A nanobody against a Sphingomonas response regulator

The starting design is a 121-residue nanobody, modelled against a patch of helices, strands and loops on a response regulator from an unclassified Sphingomonas. Every structure and outcome here comes from computation, with nothing measured at the bench.

The target, possibly one domain of the full protein: MNAIFPEGALNGCRTLIVEDEYFIAVLLERSLQDQGANIVASLGRLSDALEFARSDGFSADAALVDVNLDGEMSFALIDQLISRSVPVILLSGYDKHLLPTRFAALPQLQKPASMPQVIAAVRDAASVSSNRSE

The starting nanobody, numbered sequentially rather than by an antibody scheme: QVQLQESGGGLVQAGGSLRLSCAASGTTVSKLVNGWYRQAPGKEREFVAAILINGFTLYADSVKGRFTISRDNAKNTVYLQMNSLKPEDTAVYYCAVNEGPSTMPGAFEYWGQGTQVTVSS

Folding the sequences together gives this model.
């Protein structure tokens, strides 16, 4: 029996998804939307994600970013998101040792991550974005 | 039932312009990710342009600055304005829609039948 999350745990959270595998992306979208998140975009190609994140109209409360997008490392995108003050949660596989040290403090979820873990990580990241003081 | 009807293809000389239309029924284009793809003879189908649910537009590098995707919500129609056409733009052009937010090719659930664009040198 799966754990039941309260409806609206991510209510109104504007979330960017960057994931190149179709079925994973759909699962993330659906799971986050079921919790009330507003998916601002779900992009599979690094070049598209960079262009979107550089646009003047871009805004998000959290970004869920695959470290390895079909063989392309998403480091430039992660840098861009940080420069826009968007909290980033990394999805990583067995290639996590390739992650530059400047990203070591970012939340990471090792694939395959459970949807409760993803929801919790996005919720925590959005809390930092809106109101948390450090 | 979602249906997509492309129109506006044809034969045009290099440097010319065409506007492709994709009229949708059974769905509302403003709530979808809308895309254009093309397939040249002997090549794989390739991305051309997309317009996201929030209206943000994406383009393949090969068409950027020459092609414009747009949406007319009142007519429930998506357009591809193609300017400064080149012989390498010759292909069958397909419109596609996705009910979810993804722009990945596998996420597009509904496709049109395609319209031929031929650019003569």
């Amino acid at each position: 029996m799966n754990a039941i999350f309260p409806e609206g745990a991510l209510n109104g959270c504007r979330t960017l998804i960057v994931e190149d595998e179709y079925f994973i992306a759909v699962l993330l979208e659906r799971s986050l939307q079921d919790q009330g998140a507003n998916i601002v975009a779900s992009l599979g190609r690094l070049s598209d994600a960079l262009e979107f994140a550089r646009s003047d109209g871009f805004s998000a409360d959290a970004a869920l970013v695959d470290v390895n997008l079909d063989g392309e490392m998403s480091f430039a995108l992660i840098d861009q998101l940080i420069s826009r003050s968007v909290p980033v949660i990394l999805l990583s596989g067995y290639d996590k040792h390739l992650l530059p040290t400047r990203f070591a403090a970012l939340p990471q979820l090792q694939k395959p991550a459970s949807m409760p873990q993803v929801i919790a990580a996005v919720r925590d990241a959005a809390s930092v974005s809106s109101n948390r003081s450090e | 039932q979602v249906q997509l009807q492309e129109s506006g293809g044809g034969l045009v000389q290099a440097g010319g312009s065409l506007r492709l239309s994709c009229a949708a029924s059974g769905t509302t284009v403003s709530k979808l990710v809308n895309g254009w793809y093309r397939q040249a003879p002997g090549k794989e189908r390739e991305f051309v342009a997309a317009i996201l649910i929030n209206g943000f537009t994406l383009y393949a590098d090969s068409v950027k600055g020459r092609f414009t995707i747009s949406r007319d919500n009142a007519k429930n129609t998506v357009y591809l304005q193609m300017n400064s056409l080149k012989p390498e733009d010759t292909a069958v052009y397909y419109c596609a829609v996705n009910e979810g937010p993804s722009t990945m090719p596998g996420a597009f659930e509904y496709w049109g039948q395609g319209t031929q664009v031929t650019v003569s040198s």

The binder sits mainly on its CDR2 and CDR3 loops. In CDR2, L52 rests on target F52, F56 on target E51, F52 and S55, and L58 on target D48. In CDR3, P101 meets target E29, I39 and S42, while T103 makes a backbone-to-backbone hydrogen bond with that same S42. Binder M104 covers target D20, E21, Y22 and G44, and A107 leans on target Y22. From the framework, F47 touches target R45 and K64 forms a salt bridge with target E51. Each step alters the baseline, the best design so far, and is compared with it.

Q: Is L52Q harmful or helpful?

A: Harmful, the prediction says. Binder L52 lies against the ring of target F52, and with glutamine there the nanobody has no reliable pose. A polar amide is probably a poorer partner for that ring than leucine's hydrocarbon.

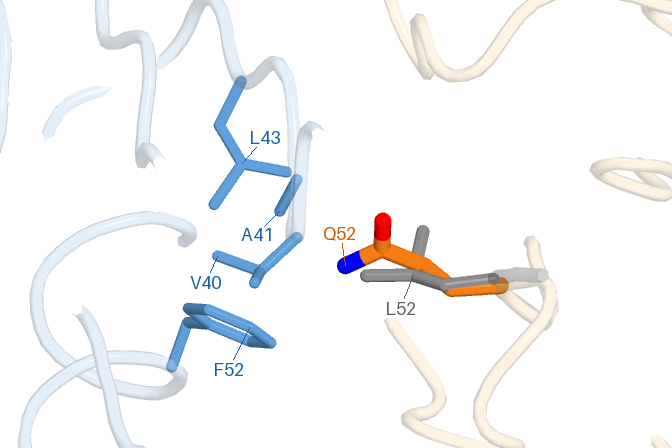
L52Q, with the old side chain in gray, the new one in orange, and target V40, A41, L43 and F52 in blue. Only one of the repeated predictions is pictured each time, with dashes for its possible hydrogen bonds; only those that persist from model to model count as bonds in the text.

Q: How would F56A change the binder's engagement with the target?

A: It weakens predicted engagement. Alanine removes the CDR2 ring that spans target E51, F52 and S55, and the binder's placement becomes uncertain. A methyl group presumably cannot cover the same surface.

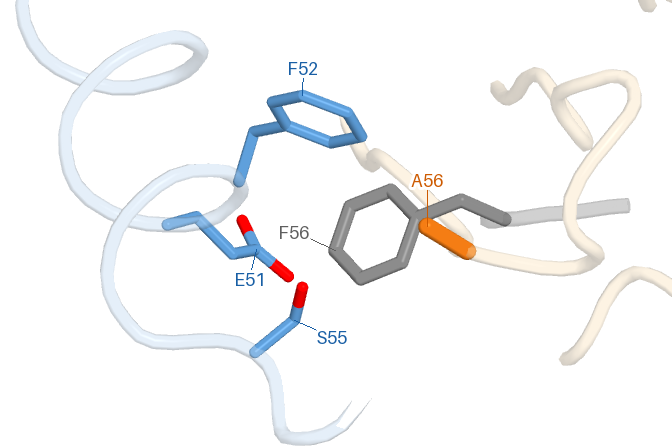
F56A beside target E51, F52 and S55.

Q: Please excuse the basic question, but what does N54F+P101L do to affinity?

A: Reduces it, as modelled. Binder N54 only grazes target F52, whereas P101 nestles against target E29, I39 and S42. The variant finds no convincing pose. Losing proline's rigidity may loosen CDR3, but either substitution could be responsible.

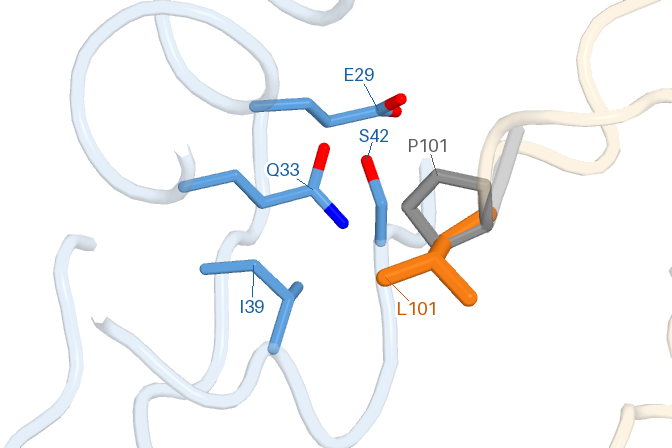
P101L with target E29, Q33, I39 and S42.

Q: Does G106E harm or help?

A: It is predicted to help, and it enters the baseline. Glycine at this CDR3 position scarcely reaches target Y22, while glutamate lies against it. The added side chain plausibly gives the ring more surface to rest on, and the gain comes even though binder M104 loses touch with target G44.

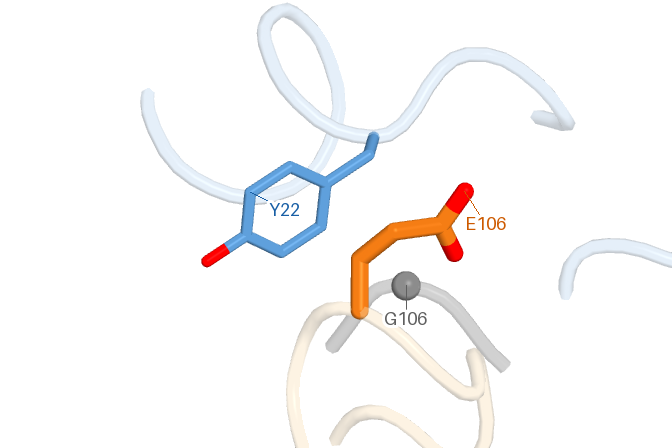
G106E next to target Y22.

Q: How would L52F alter engagement?

A: It greatly weakens modelled engagement. The binder's leucine rests on target F52, and phenylalanine leaves no dependable pose. Both side chains are hydrophobic, so size and shape seem to matter here too.

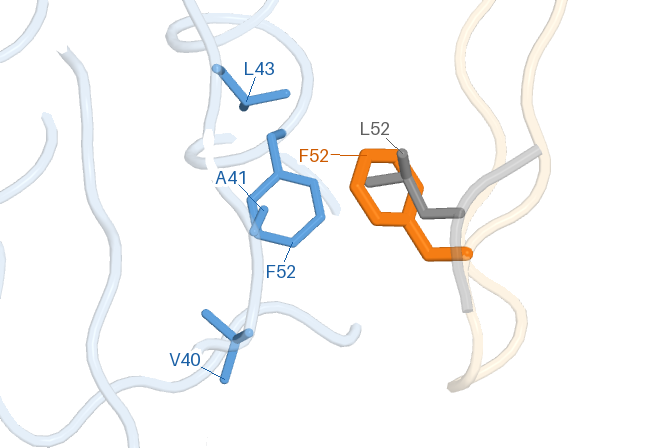
Binder substitution L52F near target V40, A41, L43 and F52.

Q: What does A107D do to affinity for the target?

A: It cuts predicted affinity sharply. Binder A107 touches target Y22, and the aspartate variant cannot be placed with confidence. A carboxylate is costly to strip of water, which may make it a poor fit against that ring.

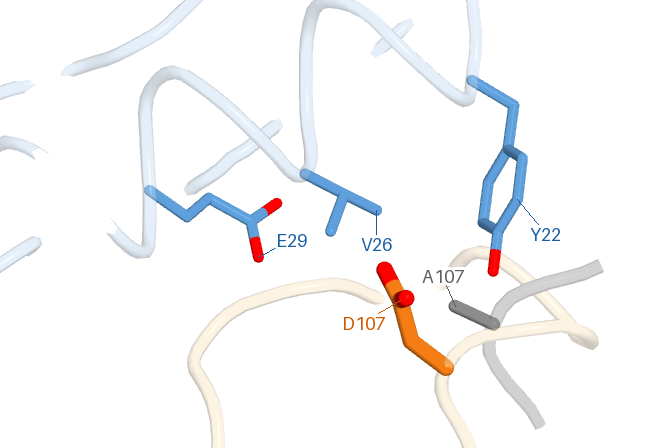
A107D with target Y22, V26 and E29.

Q: Is L32K+Y59A harmful or helpful?

A: Helpful, by the computation, so both join G106E in the baseline. Neither binder position 32 in CDR1 nor 59 in CDR2 keeps a steady contact with the target, before or after. The contacts do not explain the gain, and neither substitution can claim it alone.

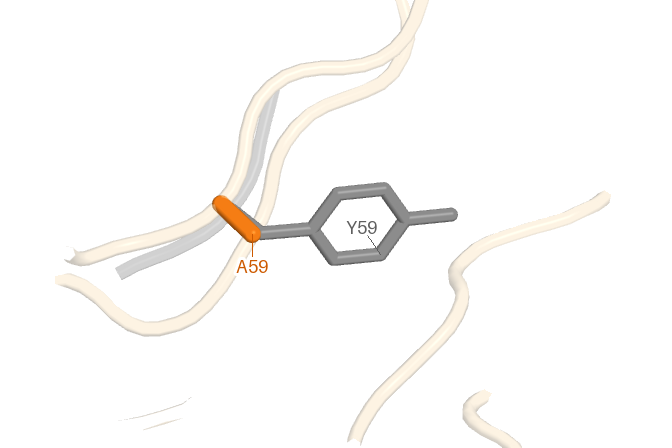
Y59A, with no target residue near enough to draw.

Q: How would L58H+E106M affect engagement?

A: Predicted engagement becomes much weaker. In the baseline, binder L58 meets target D48 and E106 meets target Y22, while the variant has no trustworthy pose. Contacts in both loops are altered together, so the loss cannot be assigned to either.

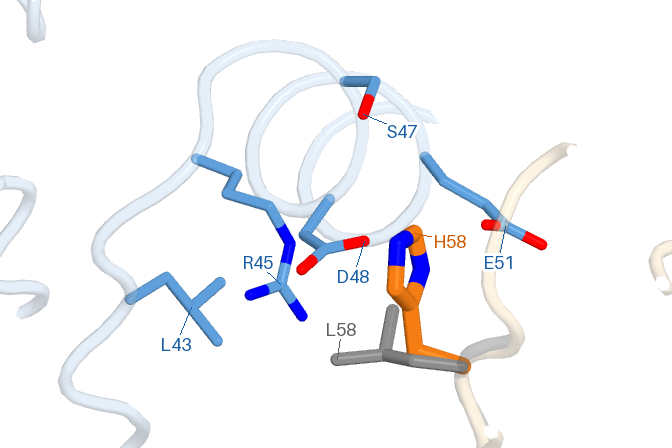
L58H, laid onto the earlier design's pose, with target L43, R45, S47, D48 and E51.

Q: A simple question, but what does S102D do to affinity?

A: Reduces it steeply, in the prediction. This CDR3 serine just brushes target E29 and S42, and with aspartate no clear pose emerges. Repulsion from E29 is possible, though the spot may simply have little room for more than serine.

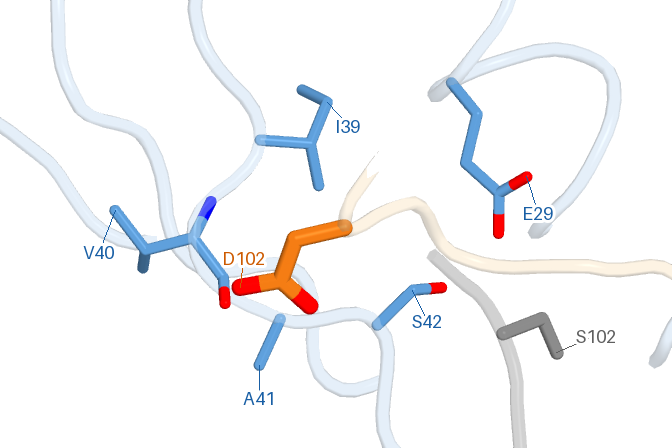
S102D, laid onto the earlier design's pose, with target E29, I39, V40, A41 and S42.

Q: Does N54L+L58T hurt or help?

A: It is predicted to hurt badly. Binder N54 lightly touches target F52 and L58 sits on target D48, but the variant's placement is unresolved. Shorter threonine might not reach as leucine does, although its effect cannot be separated from that of N54L.

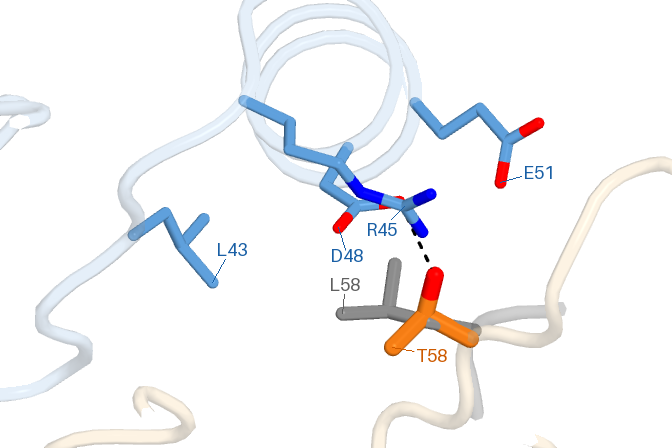
L58T among target L43, R45, D48 and E51.

Q: How would M104F+A107L change the binder's engagement?

A: It strengthens predicted engagement, and both are carried into the baseline. Binder F104 keeps methionine's contacts with target D20, E21 and Y22, adds A25 and recovers G44. Binder L107 keeps target Y22 and extends to V26. The larger hydrophobic side chains appear to cover this face of the target helix more fully, though their separate shares are unknown.

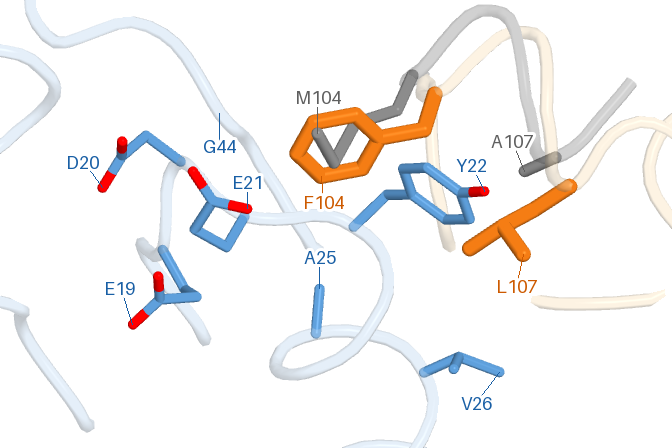
M104F+A107L with target E19, D20, E21, Y22, A25, V26 and G44.

Q: What does S102R do to affinity?

A: Expected affinity falls a long way. The binder's serine skims target E29 and S42, and arginine gives no credible pose, although it could in principle pair with E29. Since both charges fare poorly, crowding or a disturbed loop is a likelier reason than the sign of the charge.

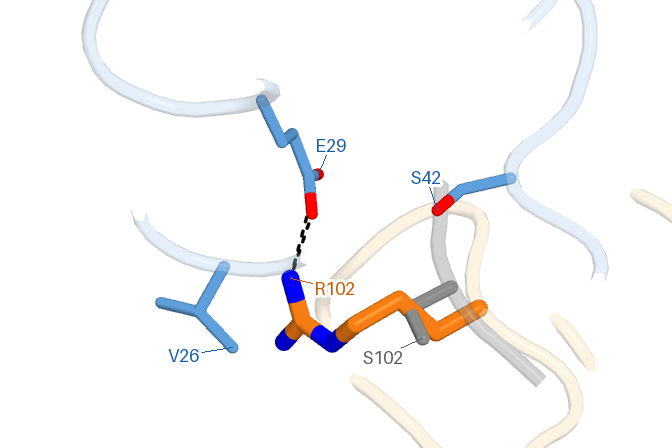
S102R beside target V26, E29 and S42.

Q: Is L52S harmful or helpful?

A: Very harmful, as computed. In the current baseline, binder L52 touches target L43 as well as F52. With serine the pose is uncertain, probably because a small polar group cannot fill this hydrophobic patch.

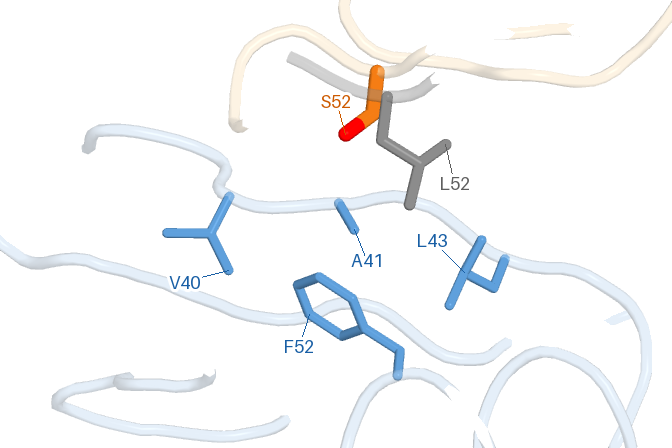
L52S with target V40, A41, L43 and F52.

Q: How would E106W change engagement with the target?

A: It severely weakens modelled engagement. Binder E106 lies along target Y22, and tryptophan yields no reliable placement. Glutamate outperforms both glycine and tryptophan, which suggests that a side chain is useful here but a bulky ring fits poorly. Its charge may also count.

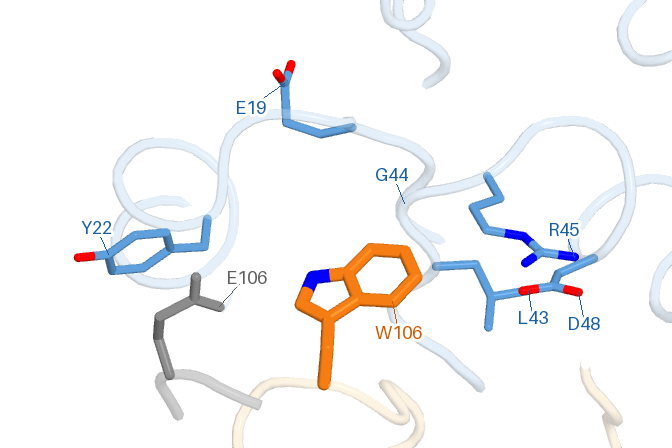
E106W, laid onto the earlier design's pose, with target E19, Y22, L43, G44, R45 and D48.

Q: Forgive the plain question, but what does L52Y+F104W do to affinity?

A: Lowers it greatly, by prediction. Binder L52 rests on target L43 and F52, and F104 on the patch around target Y22. Enlarging both leaves no convincing pose. Tyrosine may repeat the trouble seen with L52F, so tryptophan at 104 cannot be judged separately.

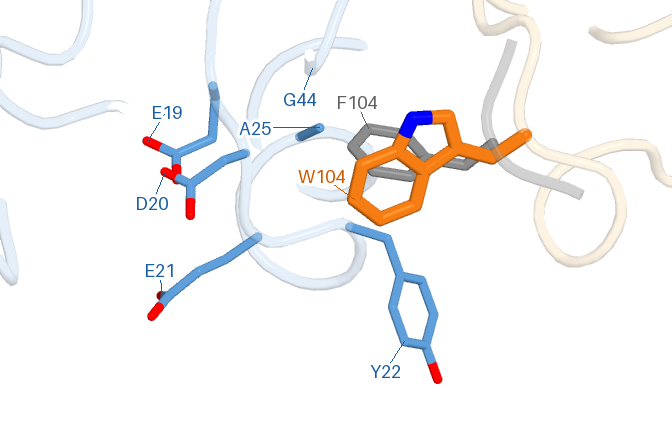
F104W among target E19, D20, E21, Y22, A25 and G44.

Q: Does L58R+S102Y harm or help?

A: The predicted harm is large. Binder L58 contacts target D48, and S102 grazes target E29 and S42. Arginine might suit the aspartate, but there is no dependable pose to show such a pairing. Given the other results at 102, tyrosine alone could account for the loss.

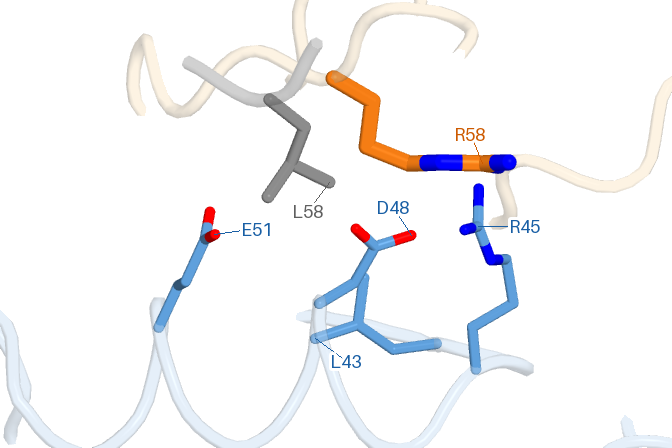
L58R near target L43, R45, D48 and E51.

Q: How would L58I+T103D alter engagement?

A: Computed engagement weakens greatly. Binder L58 leans on target D48, and T103 bonds through its backbone to target S42, on a strand. The variant cannot be placed reliably. Aspartate keeps the backbone atoms but favors an extended shape less than threonine does, which may matter, as may isoleucine's different branching.

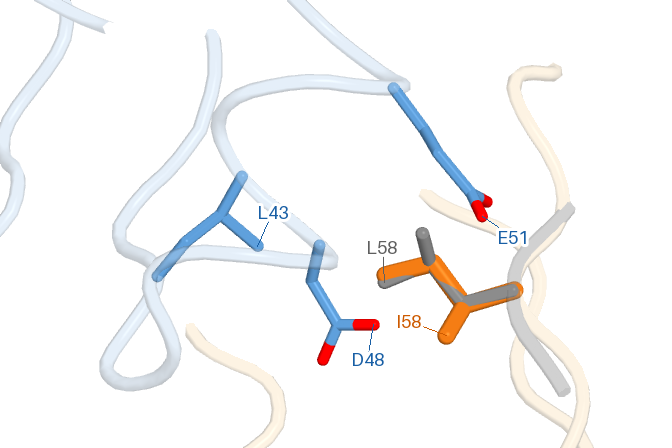
L58I with target L43, D48 and E51.

Q: What does L52F do to affinity on the present baseline?

A: It again reduces predicted affinity sharply. Leucine's fit against target L43 and F52 gives way to an uncertain pose. The substitutions gained elsewhere apparently do not make a ring acceptable here.

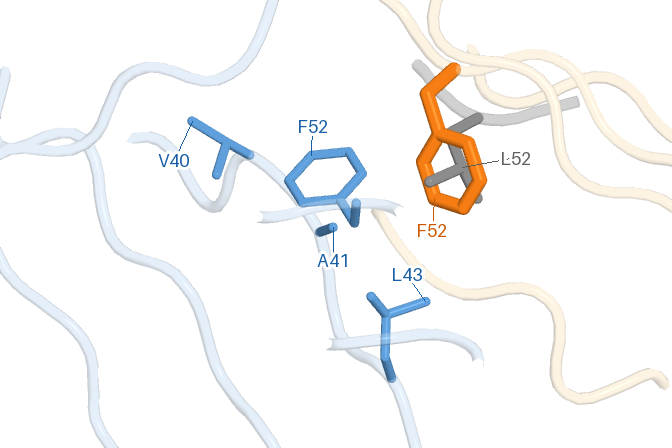
Binder substitution L52F alongside target V40, A41, L43 and F52.

The best design overall is L32K+Y59A+M104F+G106E+A107L. It is predicted to engage the target far better than the start, with a confidently modelled interface.

Its sequence: QVQLQESGGGLVQAGGSLRLSCAASGTTVSKKVNGWYRQAPGKEREFVAAILINGFTLAADSVKGRFTISRDNAKNTVYLQMNSLKPEDTAVYYCAVNEGPSTFPELFEYWGQGTQVTVSS

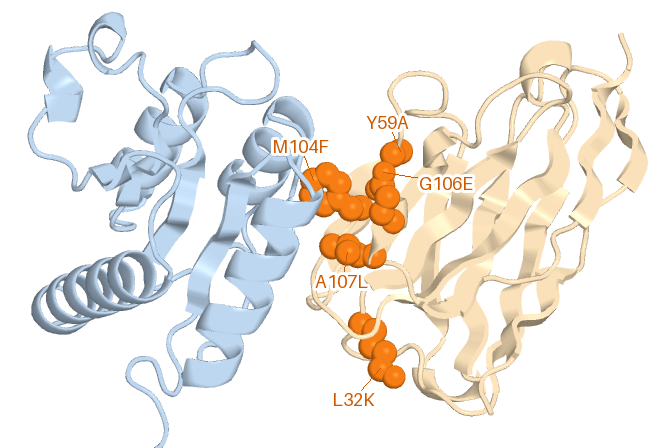
The whole final complex, with the target pale blue, the binder pale orange and the side chains that differ from the start as orange spheres.

So what does this target want from a binder? The predictions favor a CDR3 that covers the helix face at target Y22, A25 and V26, with phenylalanine at 104 and leucine at 107, supported as a pair, and glutamate at 106. They favor keeping the small serine at 102, between P101 and the backbone hydrogen bond from T103 to target S42, though neither neighbor is tested alone.

In CDR2 they favor leucine at 52 against target L43 and F52, and the aromatic ring at 56. Binder L58 stays on target D48, but is only ever changed alongside another position, and the salt bridge from binder K64 to target E51 persists untested. L32K+Y59A is favored for reasons the contacts do not reveal. The predictions argue against polar or aromatic side chains at binder position 52, trimming 56 to alanine, either charge at 102, tryptophan at 106 and aspartate at 107.